The target is a BLUF domain-containing protein from a Gammaproteobacteria bacterium: MFYMLYISSAAKPMNYDELTALLRQCRENNRQHDITGMLLYQHETFMQMLEGEKQAVLDLFDTIKNDSRHTGIHLVHSGDIDQRNFKDWSMGFFNMDRAGEFPEYKDFITENIALKSFREDSKKAYEFMTLFTMITPESFL

The starting design is a 74-residue minibinder: SIAEAILSFFAKYDIESEDAREFLKKIAEKYGKKLKDDKSAEKLAKVALFMIFNLYTEEEIEAKLDKAVKKLNQ

Predicted starting complex, target first:
């Protein structure tokens, strides 16, 4: 199993409808190619992990590099993994700008973490991304 | 009413999408009738809002809320 973790900048601030359209396209493509992952959004910054068969992930990344909805794509890390982190998500999504609105998630999301800082400190980006496997709707019940 | 409690909770948040606001009104009406305990209104509303903010589909949200009602009414 192969993964890629990258950071990019949104070409412009994205609203709910624009993010929904982006995510729908990602989910459809990922289902077709047996790719799973997680997409984070914060202050016009994307951070995304993609997991799957190596060639499929590499091909998707080439497509992503040409997508006009973001710029400044920076590959943070890639490599082999024994099993998927996000096996139940064709593409999970978390809007970090809304994280503070739910106090139940403050302990998971350290205050003052900026996604763009992972461009300069890639060693922790993988671990940070995997925290989002613990954030589910059931947490409120 | 339980529906009013759910709507009051939603009103605390800025929801820019008209489609999302309309869906949440439907949710409050539908699940306000199904909940037995008004103390469950906030919990159900939080599930719905979390899923809206994180771009779950309307179908995914309703499926999750159907299960949540069963658990909350136990």

The site has two largely hydrophobic patches. One gathers the target's Phe94, Phe102, Tyr105, Ile135, Pro137 and Phe140, bordered by Glu101 and Glu104. The other gathers its Tyr16, Leu19, Leu23 and Phe93, with Asp17 and Arg27 nearby. Every structure and binding effect here is computed, and none is measured. Each trial mutates the binder and is compared with the incumbent, the best design so far.

Do tryptophan in place of Phe50 and isoleucine in place of Leu55 reduce binding? No, they increase predicted binding, and both are carried forward. On the binder's third helix, Trp50 keeps most of the old ring's neighbours, trading the target's Pro137 for Ala99. In the following loop, Ile55 trades the target's Leu19 for Thr20 and keeps a backbone hydrogen bond to Arg27. The larger ring may fill its pocket better, but either mutation could be responsible.

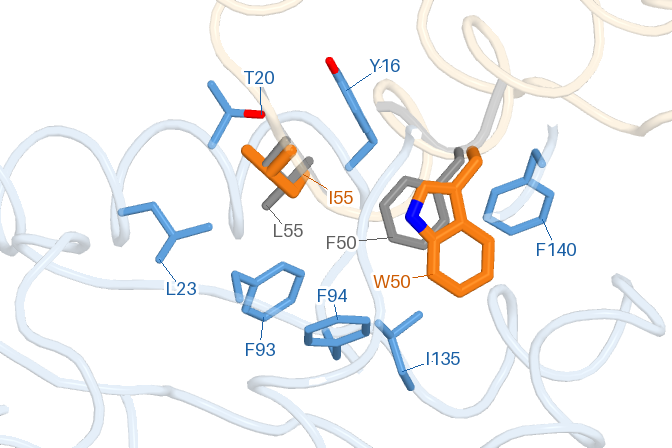
Trp50 and Ile55 (orange) overlay the old side chains (gray) among target residues (blue) including Tyr16, Phe93, Phe94 and Phe140. These views use one predicted model apiece and draw its polar contacts as dashes; some don't hold up in repeat predictions, and the text doesn't count them.

How do glutamate in place of Asp38, arginine in place of Lys46 and leucine in place of Ile55 alter recognition? Predicted recognition worsens, so the incumbent stays. Position 38 has no lasting contact either way. Arg46 keeps the salt bridge to the target's Glu104 but leaves Phe102 and Phe140, while Leu55 returns from Thr20 to Leu19. Lost packing may contribute.

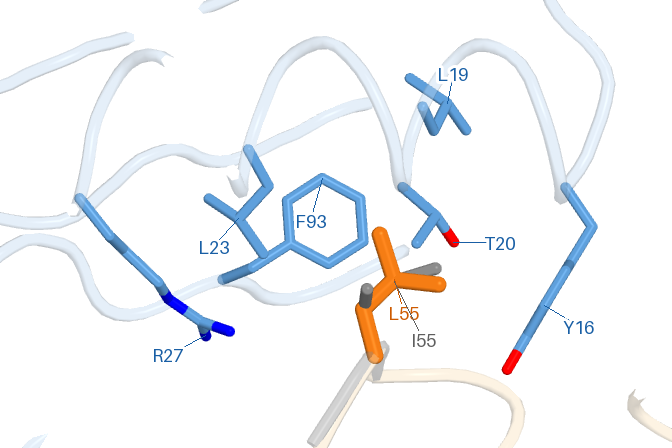
Leucine in place of Ile55 is shown with the target's Tyr16, Leu19, Thr20 and Leu23.

Is the version with tryptophan in place of Tyr13 and glutamine in place of Ser17 a better binder? No, it is predicted to be far poorer. In the incumbent's loop, Tyr13 rests against the target's Glu101, and Ser17 touches Tyr16 and hydrogen-bonds to Asp17. Both replacements are bulkier, but the variant has no reliable placement from which to read new contacts.

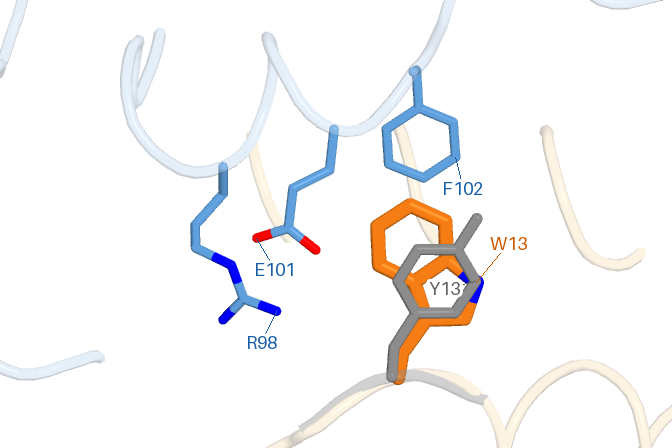
Tryptophan in place of Tyr13 is laid onto the incumbent's pose beside the target's Arg98, Glu101 and Phe102.

Do threonine in place of Asp19 and methionine in place of Asn54 make the binder bind better? Yes, predicted binding goes up, and both join the incumbent. Neutral Thr19, on the second helix, removes a negative charge near the target's Asp17. Met54 gives up a hydrogen bond to the backbone of the target's Asn95, but keeps Phe94 and reaches Arg98 and Ala99. Less repulsion and wider packing are both plausible causes.

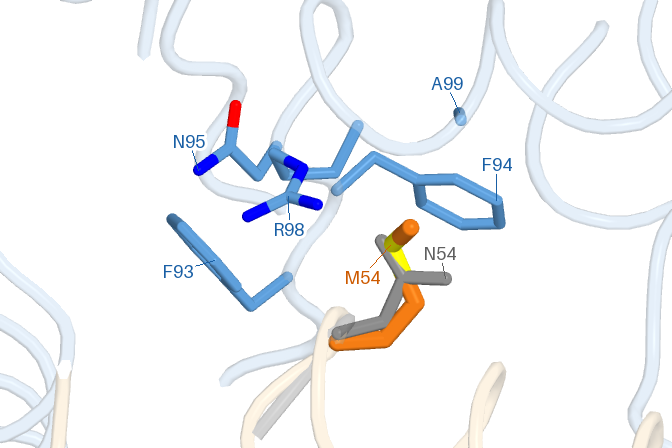
Methionine in place of Asn54 is shown with the target's Phe94, Asn95, Arg98 and Ala99.

What is the verdict on leucine in place of Ser17, tyrosine in place of Thr19 and valine in place of Met54? Strongly unfavourable, with much weaker predicted binding. Leucine cannot make serine's hydrogen bond to the target's Asp17, tyrosine adds bulk nearby, and valine lacks methionine's reach toward Arg98 and Ala99. These remain suspicions, since the modelled arrangement is uncertain.

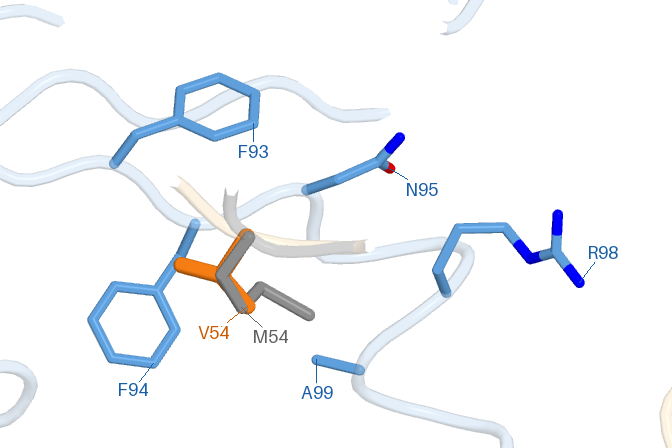
Valine in place of Met54 is laid onto the incumbent's pose near the target's Phe94, Arg98 and Ala99.

Do glutamine in place of Lys46, glycine in place of Ala68 and glutamine in place of Lys71 reduce binding? Yes, predicted binding falls sharply. Gln46 offers the target's Glu104 only a hydrogen bond, losing the salt bridge and the packing on Phe102 and Phe140. On the fourth helix, Gly68 nearly loses the target's Leu141, which position 71 only grazes either way. Glycine may also loosen that helix.

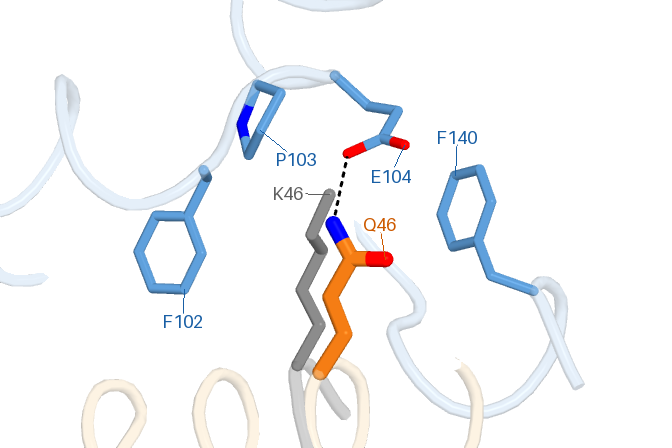
Glutamine in place of Lys46 is shown with the target's Phe102, Glu104 and Phe140.

How do glutamine in place of Glu16 and methionine in place of Trp50 alter recognition? Predicted recognition worsens greatly. The binder's Gln16 loses glutamate's hydrogen bond to the backbone of the target's Tyr16. Met50 retains the target's Phe102, Pro137 and Phe140 and adds Glu104, but leaves Phe94, Ala99, Tyr105 and Ile135. A slender chain probably fills this pocket less well than a broad ring.

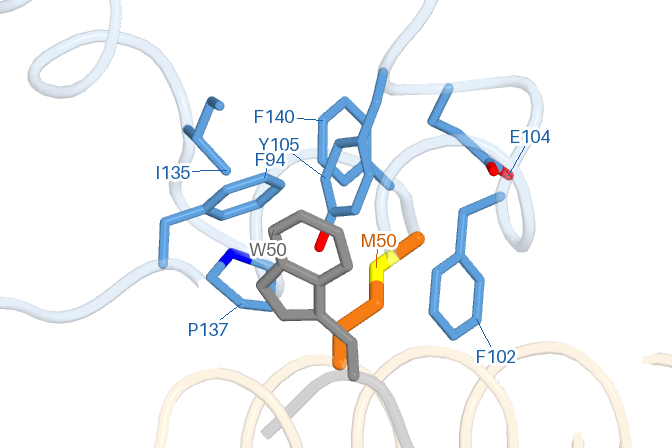
Methionine in place of Trp50 is shown with the target's Phe94, Phe102, Tyr105 and Phe140.

Is the version with phenylalanine in place of Lys46, aspartate in place of Ile52 and tryptophan in place of Ala68 a better binder? No, it is predicted to be far poorer. Phe46 cannot pair with the target's Glu104, Asp52 puts charge where isoleucine lay against Tyr16, and Trp68 adds bulk where alanine met Leu141. No trustworthy complex emerges to tell these possibilities apart.

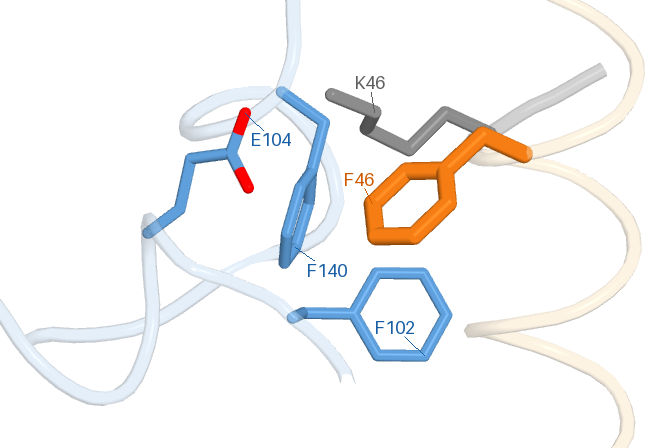
Phenylalanine in place of Lys46 is laid onto the incumbent's pose beside the target's Phe102, Glu104 and Phe140.

Do methionine in place of Tyr13, valine in place of Ile52 and leucine in place of Phe53 make the binder bind better? Yes, predicted binding rises, and all three are kept. Met13 adds the target's Phe102 to its Glu101 contact. Val52 still touches the target's Tyr16 and gains a backbone hydrogen bond to it, while Leu53 retains Arg98 and Phe102. Smaller side chains may let the surfaces settle together, though no single mutation can claim the gain.

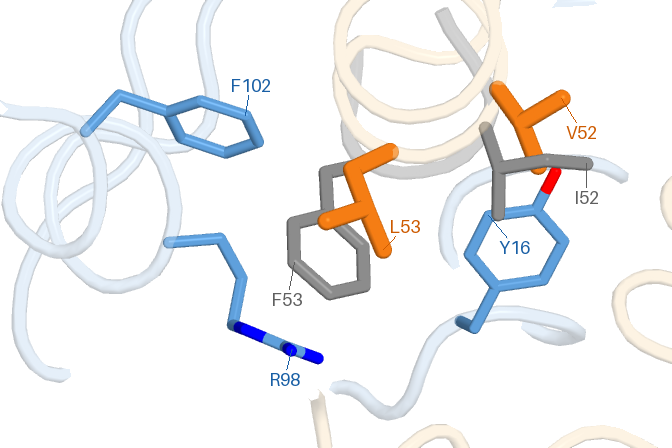
Leucine in place of Phe53 and valine in place of Ile52 are shown with the target's Tyr16, Arg98 and Phe102.

What is the verdict on arginine in place of Leu49, valine in place of Ile55 and tyrosine in place of Glu60? Strongly unfavourable, with much weaker predicted binding. Arg49 exchanges packing on the target's Phe102 for a salt bridge to Glu101, and the binder's Met13 and Lys46 also lose Phe102. Val55 no longer reaches the target's Leu19, while Tyr60 finds a new partner in Trp89. The additions apparently cannot repay the lost hydrophobic contact.

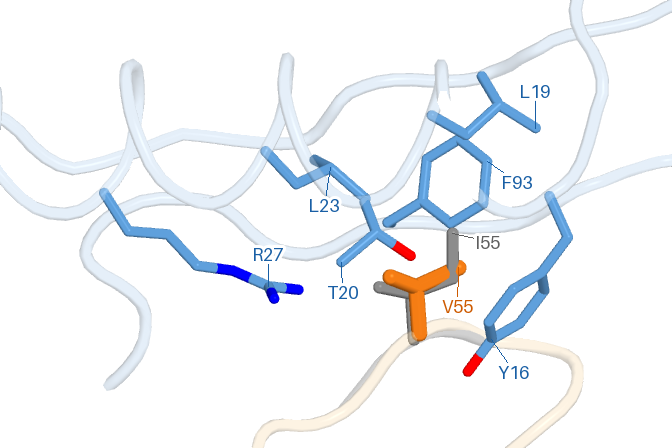
Valine in place of Ile55 is shown with the target's Tyr16, Leu19, Leu23 and Phe93.

Do arginine in place of Lys46 and methionine in place of Val47 reduce binding? No, predicted binding holds about level, and the incumbent stays. Arg46 again keeps the salt bridge to the target's Glu104 while shedding lysine's packing. Met47 adds the target's Pro137 to Phe140 and Leu141, which may compensate.

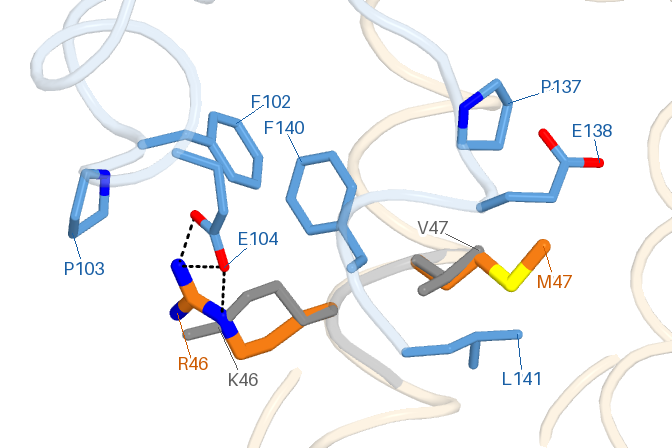
Arginine in place of Lys46 and methionine in place of Val47 are shown with the target's Glu104, Pro137, Phe140 and Leu141.

How do glutamate in place of Val52 and glutamate in place of Lys71 alter recognition? Predicted recognition worsens. Glu52 keeps valine's contacts with the target's Tyr16 and adds a hydrogen bond, while position 71 still only brushes Leu141. The contacts do not explain the loss, though extra negative charge may suit this acidic site poorly.

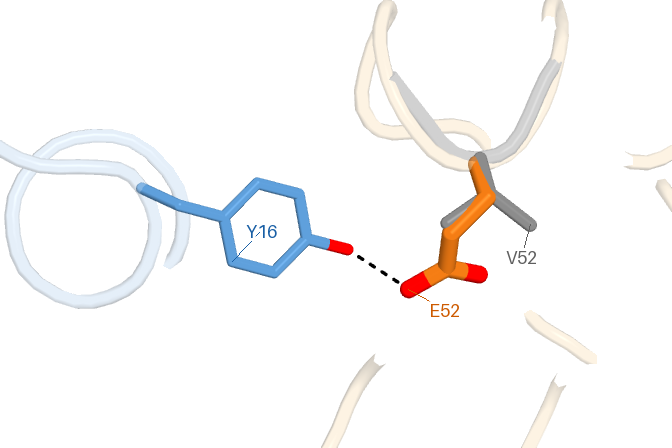
Glutamate in place of Val52 is shown with the target's Tyr16.

Is the version with tyrosine in place of Met13, isoleucine in place of Trp50 and alanine in place of Tyr56 a better binder? No, it is predicted to be far poorer. Ile50 holds only the target's Phe102 and Tyr105, Tyr13 loses Glu101, and Ala56 loses Pro137. The binder's Lys46 and Val47 also leave the target's Phe140. An underfilled pocket is a likely contributor.

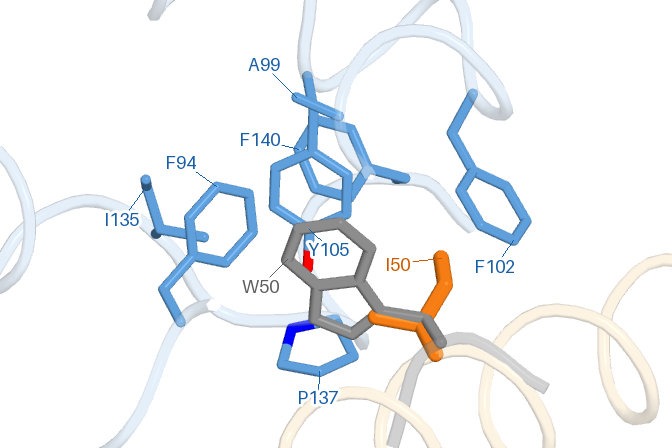
Isoleucine in place of Trp50 is shown with the target's Phe94, Phe102, Tyr105 and Phe140.

Do phenylalanine in place of Met13, arginine in place of Lys46 and phenylalanine in place of Trp50 make the binder bind better? No, predicted binding stays about the same, and none is kept. Phe13 touches only the target's Glu101, and Arg46 preserves the Glu104 salt bridge. Phe50 loses the target's Ala99 and Tyr105 but gains Pro137 and still spans Phe94 to Phe140, suggesting that either ring can serve.

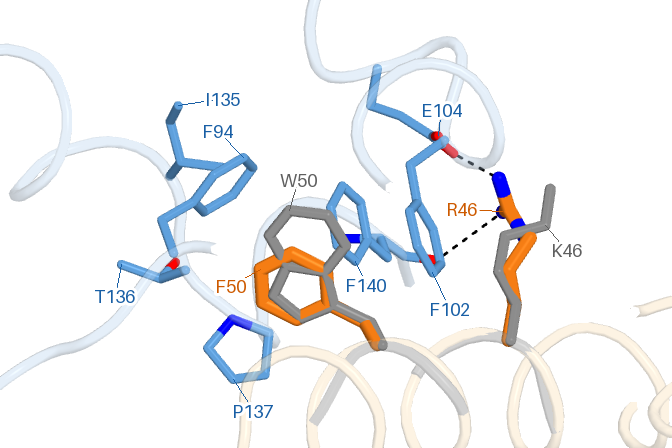
Phenylalanine in place of Trp50 and arginine in place of Lys46 are shown with the target's Phe94, Phe102, Glu104 and Phe140.

What is the verdict on tryptophan in place of Lys46 and methionine in place of Trp50? Strongly unfavourable, with much weaker predicted binding. The pair removes both the charge facing the target's Glu104 and the ring between Phe94 and Phe140. That may explain the drop, but the variant's position is too uncertain to assign contacts.

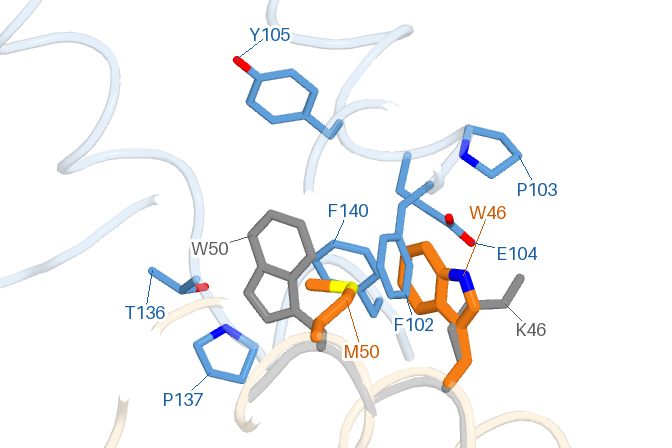
Methionine in place of Trp50 and tryptophan in place of Lys46 are laid onto the incumbent's pose near the target's Phe102, Glu104 and Phe140.

Do threonine in place of Ser17 and isoleucine in place of Thr19 reduce binding? Yes, predicted binding drops steeply. Thr17 keeps the hydrogen bond to the target's Asp17 but loses Tyr16, and both new side chains press against that aspartate. Crowding a charged group with nonpolar atoms may be costly, though these modest contact changes hardly explain so large a fall.

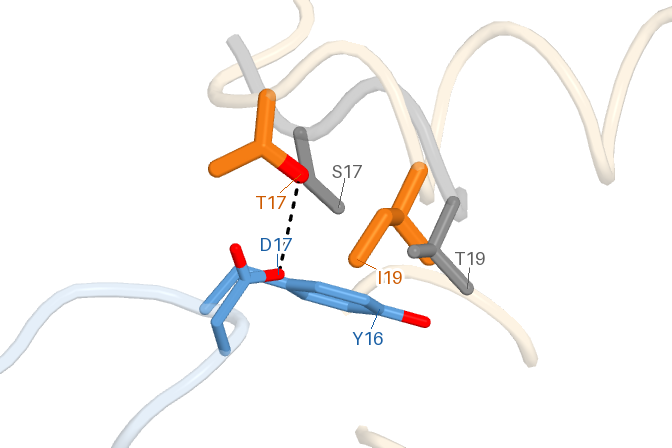
Threonine in place of Ser17 and isoleucine in place of Thr19 are shown with the target's Tyr16 and Asp17.

The best design carries Met13, Thr19, Trp50, Val52, Leu53, Met54 and Ile55, and is predicted to bind far better than the start, with a confidently modelled interface: SIAEAILSFFAKMDIESETAREFLKKIAEKYGKKLKDDKSAEKLAKVALWMVLMIYTEEEIEAKLDKAVKKLNQ

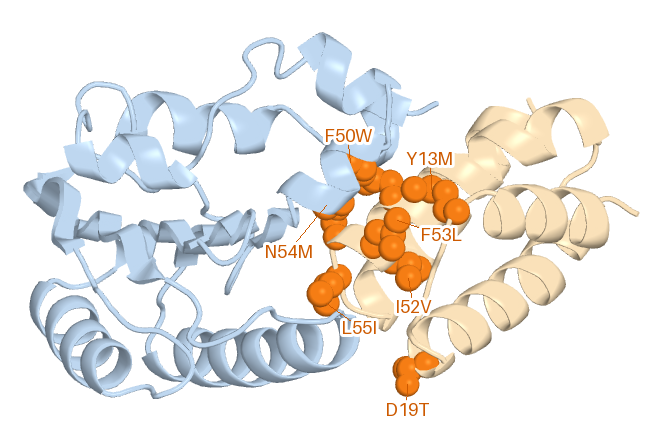
The whole complex shows the target in pale blue and the binder in pale orange, with side chains that differ from the start as orange spheres.

What does this target want? Mutations always come in groups here, so each preference is an inference. The predictions favour an aromatic ring at binder position 50, in the pocket lined by the target's Phe94, Phe102 and Phe140, and a positive charge at 46 facing Glu104. They favour hydrophobic side chains at 13, 49 and 53 around the target's Phe102, methionine at 54 reaching Arg98 and Ala99, valine at 52 against Tyr16, and isoleucine at 55 beside Leu23 and Phe93. Near the target's Asp17 they favour small, neutral, polar residues, namely serine at 17 and threonine at 19, and against its Leu141 they favour keeping alanine at 68.

The predictions argue against a nonaromatic residue at binder position 50, an uncharged one at 46, charge at 49 or 52, and extra bulk at 17 or 19.